# Antibody Fv design against a Nesterenkonia TIGR03085 family metal-binding protein

Target: MESTAARERHSLATALSQVSPDAPTLCEGWAARDLALHIVTRDRRPDALLSTQLPLLSGLGRRRLAPLEALSYDELVDRVAEGPGRGSPSSRRVVNDLMNSAEFYIHTEDVLRAQPAYSPQQKRPISEALRRKLWNQSTKTFFALAARKQRHRLTYRAPGFGPVTLGRRADPPAHIEGDVEDLVLWASGREGAAEVQLTAD

Starting Fv, heavy chain (HC) and light chain (LC), each numbered sequentially: VH: QVQLQQPGAELVQPGTSVRLSCKASGYISTEDEMHWVKQRPGQGLEWIGEIYPGDGKTNYNEKFKTKATLTVDKSSSTAYMQLSSLTSEDSAVYYCTREKEFFYGFDYWGQGTLVTVSA VL: DIQMTQSPASLSASVGETVTITCRASGNVSIKVAWYQQKQGKSPQLLVYNTDDLADGVPSRFSGSESGTQYSLKINSLQPEDFGSYYCQHHLNVPLTFGSGTKLELK

Modelled complex:
């Protein structure tokens, strides 16, 4: 049985294959090629990616990433679908599922919802298993960060889940409603692409 | 690493006030919170209130609203709690503790100050 | 105010046993439940936050869980250093109420 993260990886690869390398994404400053390269780099050279974020190691990191940056867009998309490669241990698969399901969902929507022809009627369905993973991860991460950024104590409400309140107890209260996947997109910085309703108390 | 330093004991007279200090010997983020907790001998833990070092805003347990006043001095990384109109009911250990941003748990605790209100 | 009804008040157990301590919240606490251990004469120490996340340095024999409004702390294969008092607490609304505590004693 294919894991939730593996299914979402395939969704991302499919979405990338259907657009040009120059197509927009919801990630500001990234076209579809930039997003594909990001995923391949994280899969195959996380050490080099980390090195580029350190001032003294940035030159070394860029040298180690150059072979990946030379790949064609079609090669990058194939690598996104393939993932880290053969021989992934069971523990790596479990970690990949826990760490990557939300990321792959968000990045798939970064491609799909950024296209000029996108409309809410084209919103893809997601499994209940993925919906629960998105909720559980976000109540410990994105929802809290977004409440602090908004300077509001936010109550998140989605059908099928108990409400969750996050943010400083001293901040003014507000409510945000929508499907779990839209709340996650909103909280992760994709506000304009998310179908949510925010109301102040 | 954050360490919260509190004086070990304070002996005080009824009807007076005392100001308890809690000095952080590490970095205190403006996004962290400082909390105060009371524990009477042989008793459980009682939450007193919180203060946000970034803007000085406070929330109090209603039970302590007229008893305790929380302040913070960011330049010295020190939180304070003043207890007023002391009675024997105020004899307890008072802890300062930190709630890290996004954490929702008290991860660092001072060693506590034993306040004894003598007759 | 949200109350945390903790049980049992005391518990005797032997080394190697598995024990469970529970707290029932009187309302929705949005998974913001923490668990603390306090050894005699010492400050409390955080064990679990956000219901089931272990604090740094806490052994994996400790785990937290929830079912509805009930929150549980489980200690697998009890060790001599685990006895002391345990408290739950919610972090949702002011006041941030603690449970009344559980004294875990070596049998």
């Amino acid at each position: 049985m294919e894991s939730t993260a593996a299914r979402e990886r395939h969704s991302l690869a499919t979405a990338l294959s259907q657009v040009s390398p120059d197509a927009p994404t919801l990630c500001e400053g990234w076209a579809a090629r930039d997003l594909a390269l990001h995923i391949v780099t994280r899969d195959r050279r996380p050490d080099a990616l980390l090195s580029t974020q350190l001032p003294l190691l940035s030159g070394l990191g860029r040298r180690r990433l150059a072979p990946l940056e030379a790949l064609s867009y079609d090669e990058l998309v194939d690598r996104v679908a393939e993932g880290p490669g053969r021989g992934s241990p069971s523990s790596r698969r479990v970690v990949n599922d826990l760490m990557n399901s939300a990321e792959f969902y968000i990045h798939t929507e970064d491609v799909l919802r950024a296209q000029p022809a996108y409309s809410p009627q084209q919103k893809r369905p997601i499994s209940e298993a993925l919906r629960r993973k998105l909720w559980n991860q976000s109540t410990k991460t994105f929802f809290a960060l977004a409440a602090r950024k908004q300077r509001h104590r936010l109550t998140y409400r989605a059908p099928g889940f108990g409400p969750v309140t996050l943010g400083r107890r001293a901040d003014p209260p507000a409510h945000i409603e929508g499907d779990v996947e839209d709340l996650v997109l909103w909280a992760s910085g994709r506000e304009g692409a998310a179908e949510v309703q925010l109301t102040a108390d | 690493q954050v360490q919260l330093q509190q004086p070990g004991a304070e002996l005080v007279q009824p009807g007076t006030s005392v100001r308890l200090s809690c000095k952080a010997s590490g970095y205190i983020s403006t996004e962290d919170e400082m909390h105060w907790v009371k524990q009477r001998p042989g008793q459980g833990l009682e939450w007193i209130g919180e203060i946000y070092p970034g803007d000085g805003k406070t929330n109090y347990n209603e039970k302590f609203k007229t008893k305790a006043t929380l302040t913070v001095d960011k330049s010295s990384s020190t939180a304070y709690m003043q207890l007023s109109s002391l009675t024997s009911e105020d004899s307890a250990v008072y802890y300062c503790t930190r709630e890290k941003e996004f954490f929702y748990g008290f991860d660092y605790w001072g060693q506590g100050t034993l306040v004894t209100v003598s007759a | 105010d949200i109350q945390m009804t903790q049980s049992p008040a005391s518990l005797s157990a032997s080394v190697g046993e598995t024990v469970t301590i529970t707290c029932r919240a009187s309302g929705n606490v949005s998974i913001k439940v923490a668990w603390y251990q306090q050894k005699q004469g010492k400050s409390p120490q955080l064990l679990v936050y956000n219901t089931d996340d272990l604090a740094d340095g806490v052994p994996s024999r400790f785990s937290g869980s929830e079912s509805g409004t009930q929150y549980s702390l489980k200690i697998n294969s009890l060790q001599p250093e685990d006895f002391g008092s345990y408290y739950c607490q919610h972090h949702l609304n002011v006041p941030l109420t603690f449970g009344s505590g559980t004294k875990l004693e070596l049998k």

All structures here were predicted, and every binding outcome was computed from their interfaces rather than measured.

## Around the target's Arg169 loop and Arg148 helix

The first mutant was HC Glu33Tyr/LC Ser30Asp. HC Glu33 formed a salt bridge with target Arg169, while LC Ser30 rested on target Val164 and hydrogen-bonded to the Thr165 backbone. (Residues without HC or LC are the target's throughout.) The pair was predicted to weaken binding sharply. No reliable pose emerged, so neither swap could be singled out.

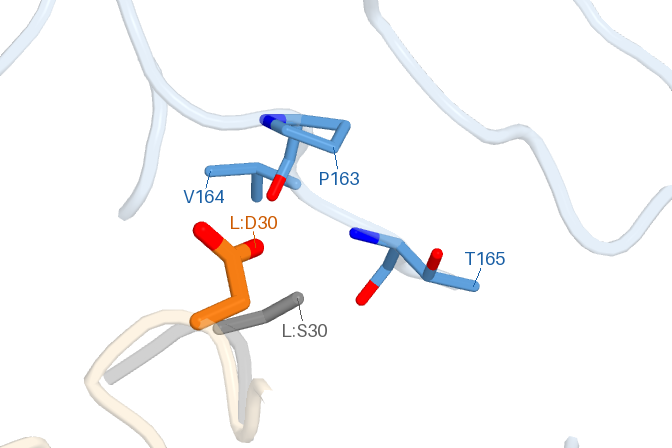
LC Ser30Asp overlaid on the earlier pose near Pro163, Val164 and Thr165, with the old side chain gray, the new one orange and target residues blue. The close-ups each come from a single predicted structure, whose polar contacts are dashed; the discussion ignores those that don't recur across predictions.

HC Tyr52Ile/LC Ser30Tyr changed the same serine along with a CDR-H2 tyrosine that lay against Arg168 and Ala170 and hydrogen-bonded to the Arg169 backbone. This too was predicted to weaken binding greatly, and its placement was uncertain. Isoleucine lacks the hydroxyl, and a ring at LC 30 may crowd the target strand.

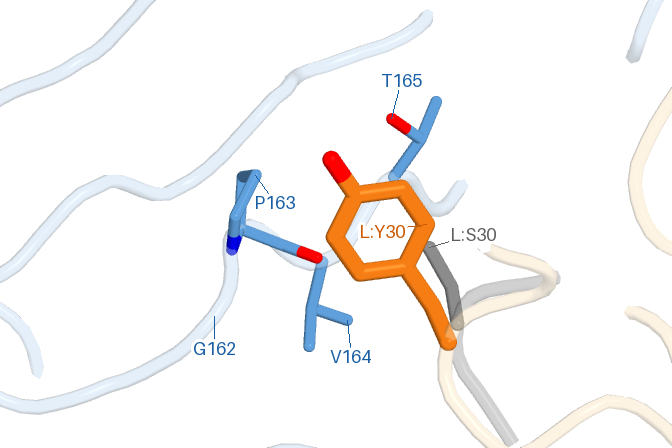
LC Ser30Tyr overlaid on the earlier pose beside Gly162 through Thr165.

HC Phe102Met/Phe103Glu replaced neighbouring CDR-H3 aromatics, the first packed against Ala144, Leu145 and Arg148, the second without a consistent contact. The mutant was predicted to strengthen binding and became the best design so far. HC Met102 touched Leu145, and HC Glu103 had no stable partner. HC Glu33 gained a salt bridge to Arg148, while LC Ser30 and LC Lys32 lost their bonds to the Thr165 backbone. A more flexible, acidic loop plausibly suited this arginine-rich surface.

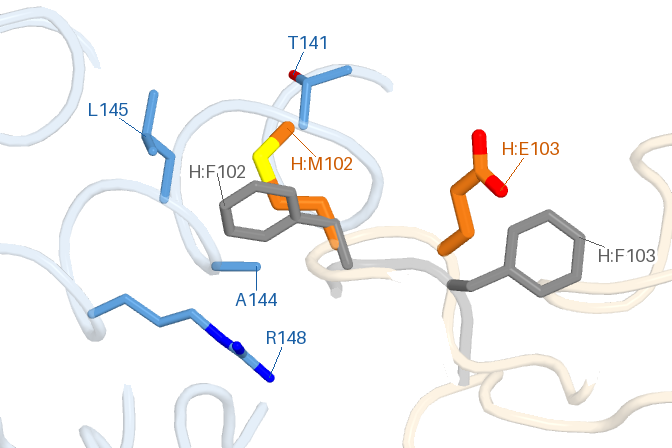
HC Phe102Met/Phe103Glu beside Thr141, Ala144, Leu145 and Arg148.

On that background came HC Glu33Tyr/LC Leu92Thr. The glutamate bridged Arg148 and Arg169; the leucine packed on Thr165 and bonded to Arg153 and Arg169 through its backbone. Predicted binding was essentially unchanged, and the swaps were not kept. The pose shifted, HC Tyr33 only grazed Arg168 through Ala170, and LC Thr92 retained the Arg153 bond. New HC Met102 packing on Arg168 and Arg169 may have offset the lost salt bridges.

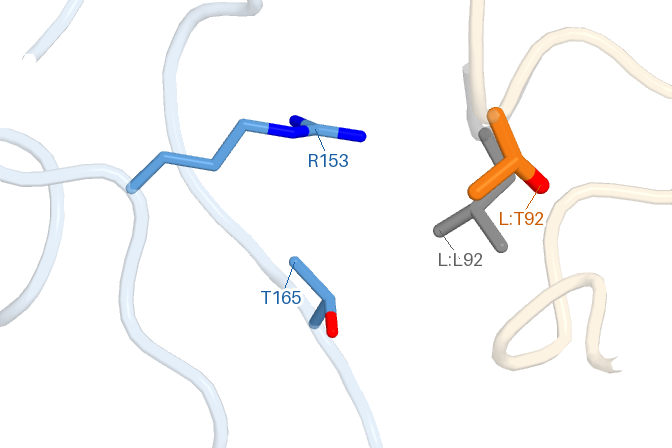
LC Leu92Thr near Arg153 and Thr165.

HC Tyr52Arg/Glu99Asp altered the tyrosine on the Arg168–Ala170 stretch and a CDR-H3 acid paired with Arg169. The combination was predicted to weaken binding. In a shifted pose, HC Asp99 still reached Arg169, but HC Arg52 sat near Arg168 and HC Asp55 lost its salt bridge there. Repulsion between the arginines was a likely contributor.

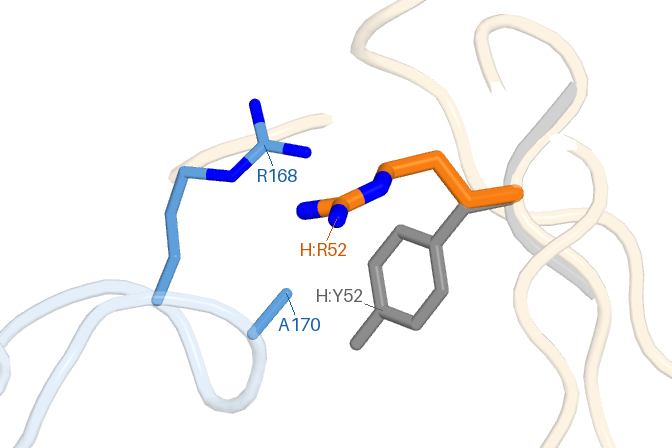
HC Tyr52Arg near Arg168 and Ala170, with the old binder overlaid on the new pose.

In HC Glu50Ala/LC His91Phe, both original residues engaged Arg169, the glutamate by packing and a salt bridge, the histidine through its backbone. Weaker binding was predicted. LC Phe91 preserved the backbone bond, but HC Ala50 made no lasting contact, and LC Val94 no longer packed on Arg169. Removing one of the acids around that arginine seemed the likelier cause.

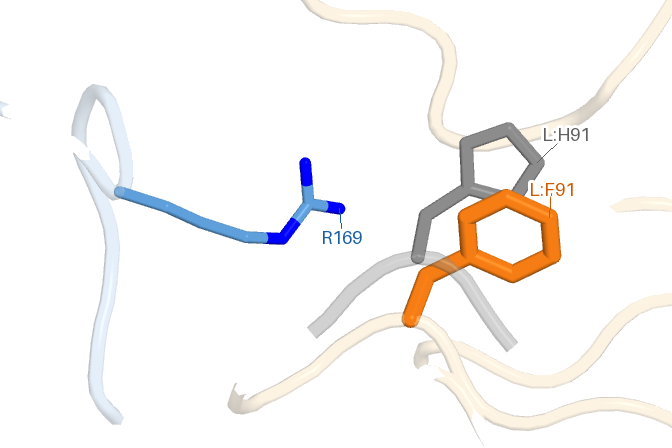
LC His91Phe beside Arg169.

HC Glu31His/LC Ser30Ala exchanged a CDR-H1 residue whose backbone bonded to Arg148 and the serine resting on Val164. Together the swaps were predicted to weaken binding severely. Neither replacement held a contact, and HC Glu101 stopped packing on Arg148. The mutant may have loosened separate edges of the interface at once.

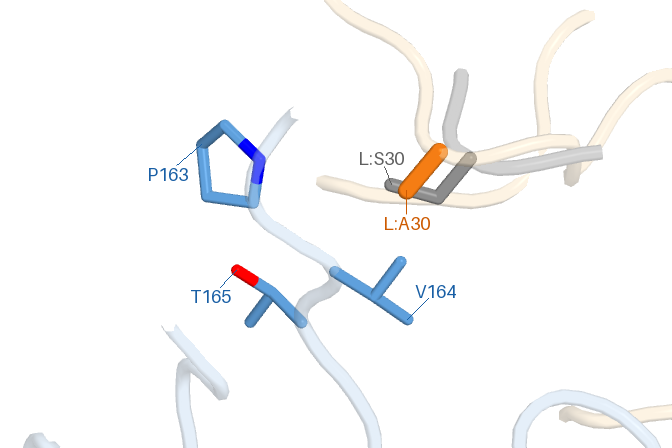
LC Ser30Ala beside Pro163, Val164 and Thr165.

## Around Arg153 and the Thr165 strand

LC Lys32Arg/Leu92Asn involved a lysine lying on Leu166 and the leucine that packed on Thr165 and made backbone bonds to Arg153 and Arg169. The mutant was predicted to strengthen binding, and both swaps were carried forward. LC Asn92 bonded to Arg153 through side chain and backbone, while LC Arg32 only brushed Thr139, Lys140, Ala144 and Leu166. LC Ser30 regained its Thr165 bond, LC Ile31 reached Thr139, and LC Asn50 packed on Lys140. An amide probably suited Arg153 better than leucine, though neither swap was tested alone.

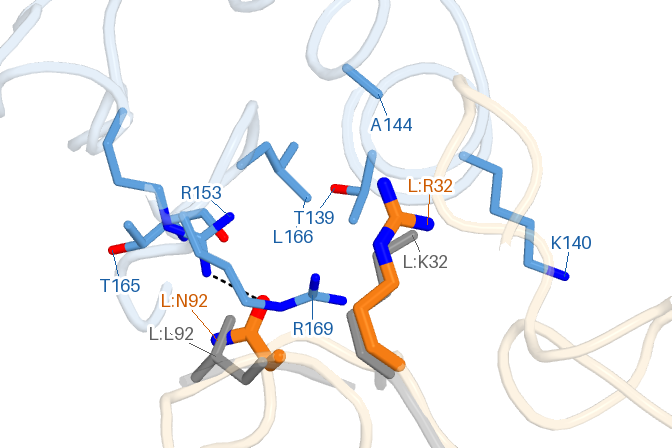
LC Lys32Arg/Leu92Asn among Thr139, Lys140, Ala144, Arg153, Thr165, Leu166 and Arg169.

Next was HC Asn59Asp/Glu103Leu. The asparagine only skimmed Arg169 and Ala170, whereas the glutamate by now formed a salt bridge with Arg153 and bonded to the Gly167 backbone. The prediction was a large weakening of binding. HC Asp59 packed on Ala170, but HC Leu103 found no regular partner. Losing the carboxylate was the more plausible cause, since leucine can make neither polar interaction.

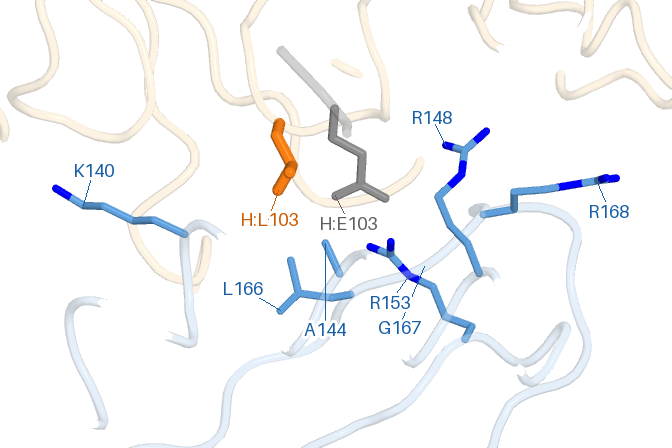
HC Glu103Leu near Arg148, Arg153 and Gly167.

HC Glu31Asp/LC Arg32Pro shortened an acid that now paired with Arg151, besides its backbone bond to Arg148, and replaced the lightly engaged arginine. Relative to the best design so far, it was predicted to weaken binding substantially. HC Asp31 kept only the backbone bond, LC Pro32 had no persistent contact, and HC Glu103 lost Arg153. Aspartate may have been too short for Arg151, and proline may have distorted CDR-L1.

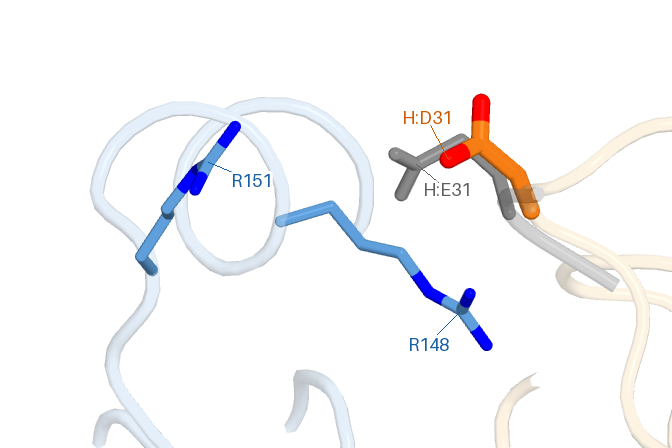
HC Glu31Asp beside Arg148 and Arg151.

LC Asn28Asp/Asn92Lys put charges in place of amides that bonded to the Pro163 backbone and Arg153, respectively. These swaps were predicted to weaken binding. LC Asp28 disengaged, and LC Lys92 held Arg153 only through its backbone. Aspartate cannot donate a hydrogen bond to a carbonyl, and lysine cannot accept one from arginine, which could explain the lost contacts.

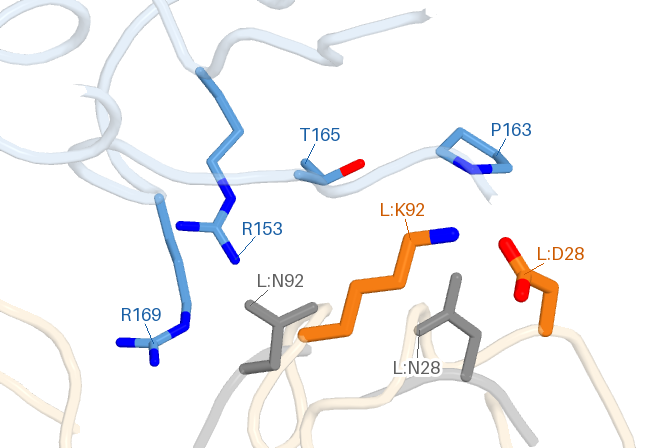
LC Asn28Asp/Asn92Lys near Arg153, Pro163, Thr165 and Arg169.

## Around Lys140 and across the arginine cluster

LC Ile31Leu/Thr51Val changed a residue packed against Thr139 and Lys140 and a CDR-L2 residue with no regular target contact. Predicted to strengthen binding, it became the best design so far. LC Leu31 touched the same residues, and LC Val51 remained uninvolved. HC Glu101 gained packing on Leu145 and Arg148, and HC Glu103 on Ala144, while HC Glu103 and LC Asn92 lost side-chain links to Arg153. The swapped residues' own contacts did not explain the gain; closer seating against the helix might.

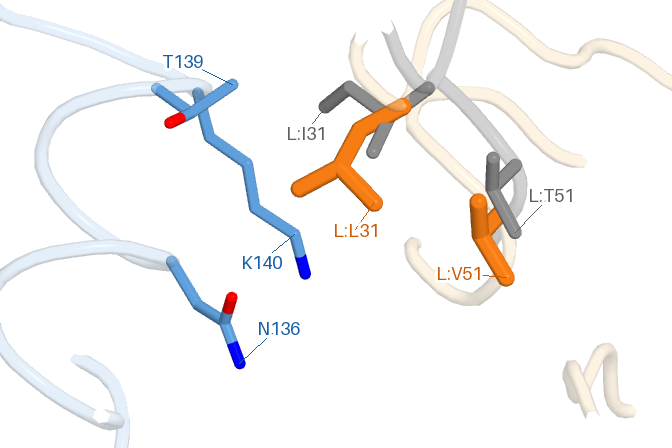
LC Ile31Leu/Thr51Val near Asn136, Thr139 and Lys140.

HC Tyr52His/LC Arg32Lys revisited the tyrosine spanning Arg168 through Ala170 and the arginine, which now bonded to the Thr139 backbone and packed on Leu166. The models predicted much weaker binding. HC His52 packed on and bonded to Arg168 alone, LC Lys32 made only glancing contacts, and HC Glu33 lost its salt bridges. The shorter side chains apparently could not span the same sites.

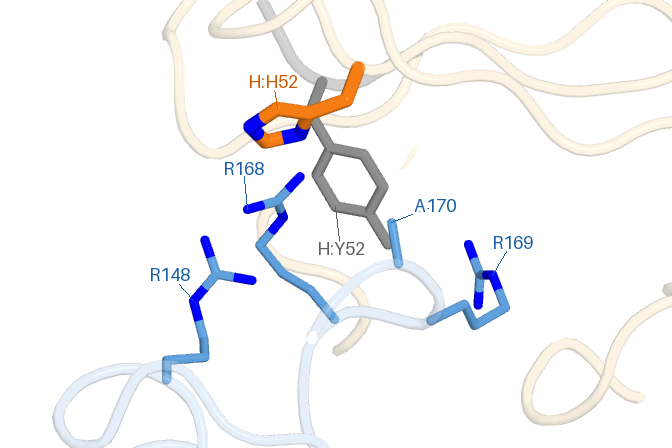
HC Tyr52His beside Arg148, Arg168, Arg169 and Ala170.

HC Glu33Leu/LC Leu31Ile removed the acid bridging Arg148 and Arg169 and restored isoleucine against Thr139 and Lys140. This was predicted to weaken binding considerably. LC Ile31 kept those contacts, but HC Leu33 scarcely reached Arg169, and CDR-H3 lost packing on Thr141 and part of its hold on Leu145. The missing salt bridges probably mattered, with no compensation like that suggested for tyrosine, though the reversion may also have contributed.

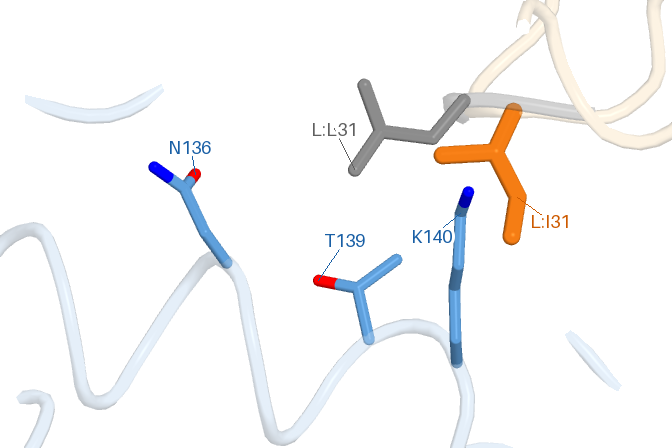
LC Leu31Ile beside Asn136, Thr139 and Lys140.

In LC Ser30Arg/Asp53Glu, the serine had contacted Val164 and the Thr165 backbone, and the aspartate had packed against Lys140 and paired with its charge. A steep loss of binding was predicted. LC Glu53 kept the salt bridge without the packing, and LC Arg30 touched only Val164. LC Asn92 also lost a bond to the Thr165 backbone, suggesting that the bulky arginine disturbed the fit along this strand.

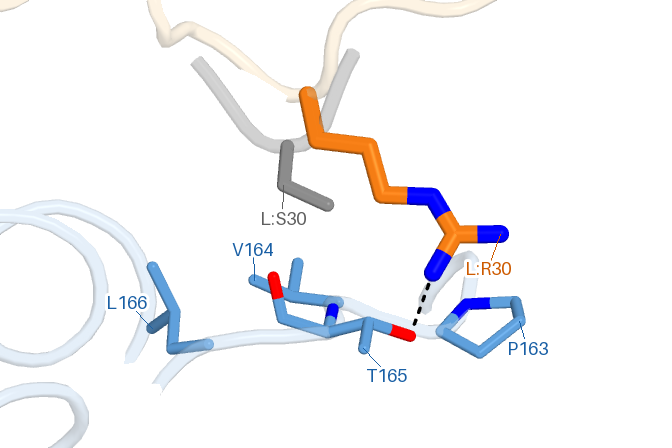
LC Ser30Arg beside Pro163 through Leu166.

HC Glu33Asp/LC Ser30Gly trimmed both the acid between Arg148 and Arg169 and the serine against Val164 and Thr165. The pair was predicted to weaken binding greatly. HC Asp33 reached only Arg169, and LC Gly30 made no sustained contact. Bonds from LC Asn28, LC Arg32 and LC Asn92 to the target backbone also disappeared. Shorter reach and a more flexible CDR-L1 were plausible causes.

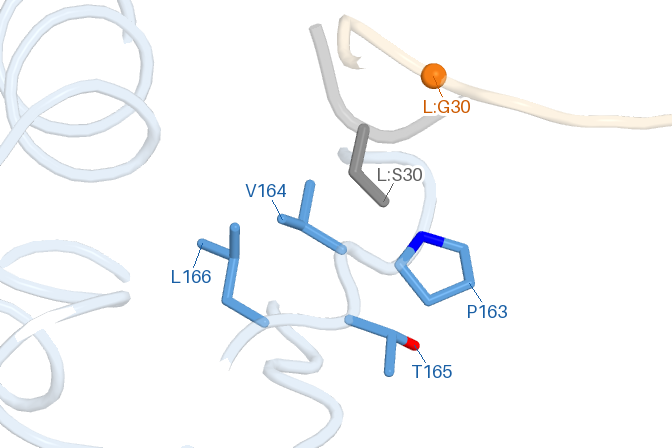
LC Ser30Gly beside Pro163 through Leu166.

## What the target asks of a binder

The best design overall carried HC Phe102Met/Phe103Glu and LC Ile31Leu/Lys32Arg/Thr51Val/Leu92Asn. It had a confidently modelled interface and was predicted to bind far more strongly than the starting Fv.

Its sequence: VH: QVQLQQPGAELVQPGTSVRLSCKASGYISTEDEMHWVKQRPGQGLEWIGEIYPGDGKTNYNEKFKTKATLTVDKSSSTAYMQLSSLTSEDSAVYYCTREKEMEYGFDYWGQGTLVTVSA VL: DIQMTQSPASLSASVGETVTITCRASGNVSLRVAWYQQKQGKSPQLLVYNVDDLADGVPSRFSGSESGTQYSLKINSLQPEDFGSYYCQHHNNVPLTFGSGTKLELK

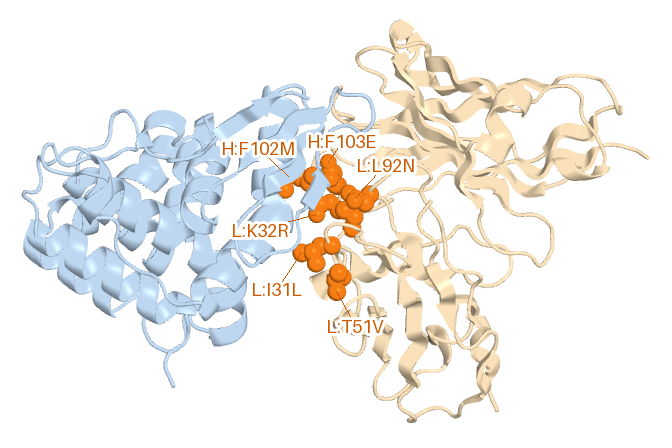
The whole final complex, with the target pale blue, the binder pale orange and side chains that differ from the start as orange spheres.

Every mutant combined swaps, so preferences at single positions remained inferences. The predictions favored acids facing the target's arginines: HC Glu33, Glu50 and Glu99 around Arg169, HC Glu33 and Glu103 at Arg148, HC Glu31 at Arg151, and HC Asp55 at Arg168. LC Asp52 and Asp53 did the same for Lys140. Glutamate's length appeared useful at HC 31 and 33, although tyrosine at HC 33 was tolerated in one shifted pose.

Along the target's backbone, the models favored hydrogen-bonding side chains: HC Tyr52 at Arg169, LC Asn28 at Pro163, LC Ser30 and Asn92 at Thr165, and LC Arg32 at Thr139. Against the helix, they favored aliphatic packing, with HC Met102 on Thr141 and Leu145 and LC Leu31 on Thr139 and Lys140.

The predictions argued against new positive charge beside Arg153 or Arg168, nonpolar replacements for the contacting acids, and proline at LC 32. Every mutant that replaced HC Tyr52 or LC Ser30 was predicted to bind more weakly, so the models favored keeping a tyrosine on the Arg169 loop and a small hydroxyl against the Thr165 strand.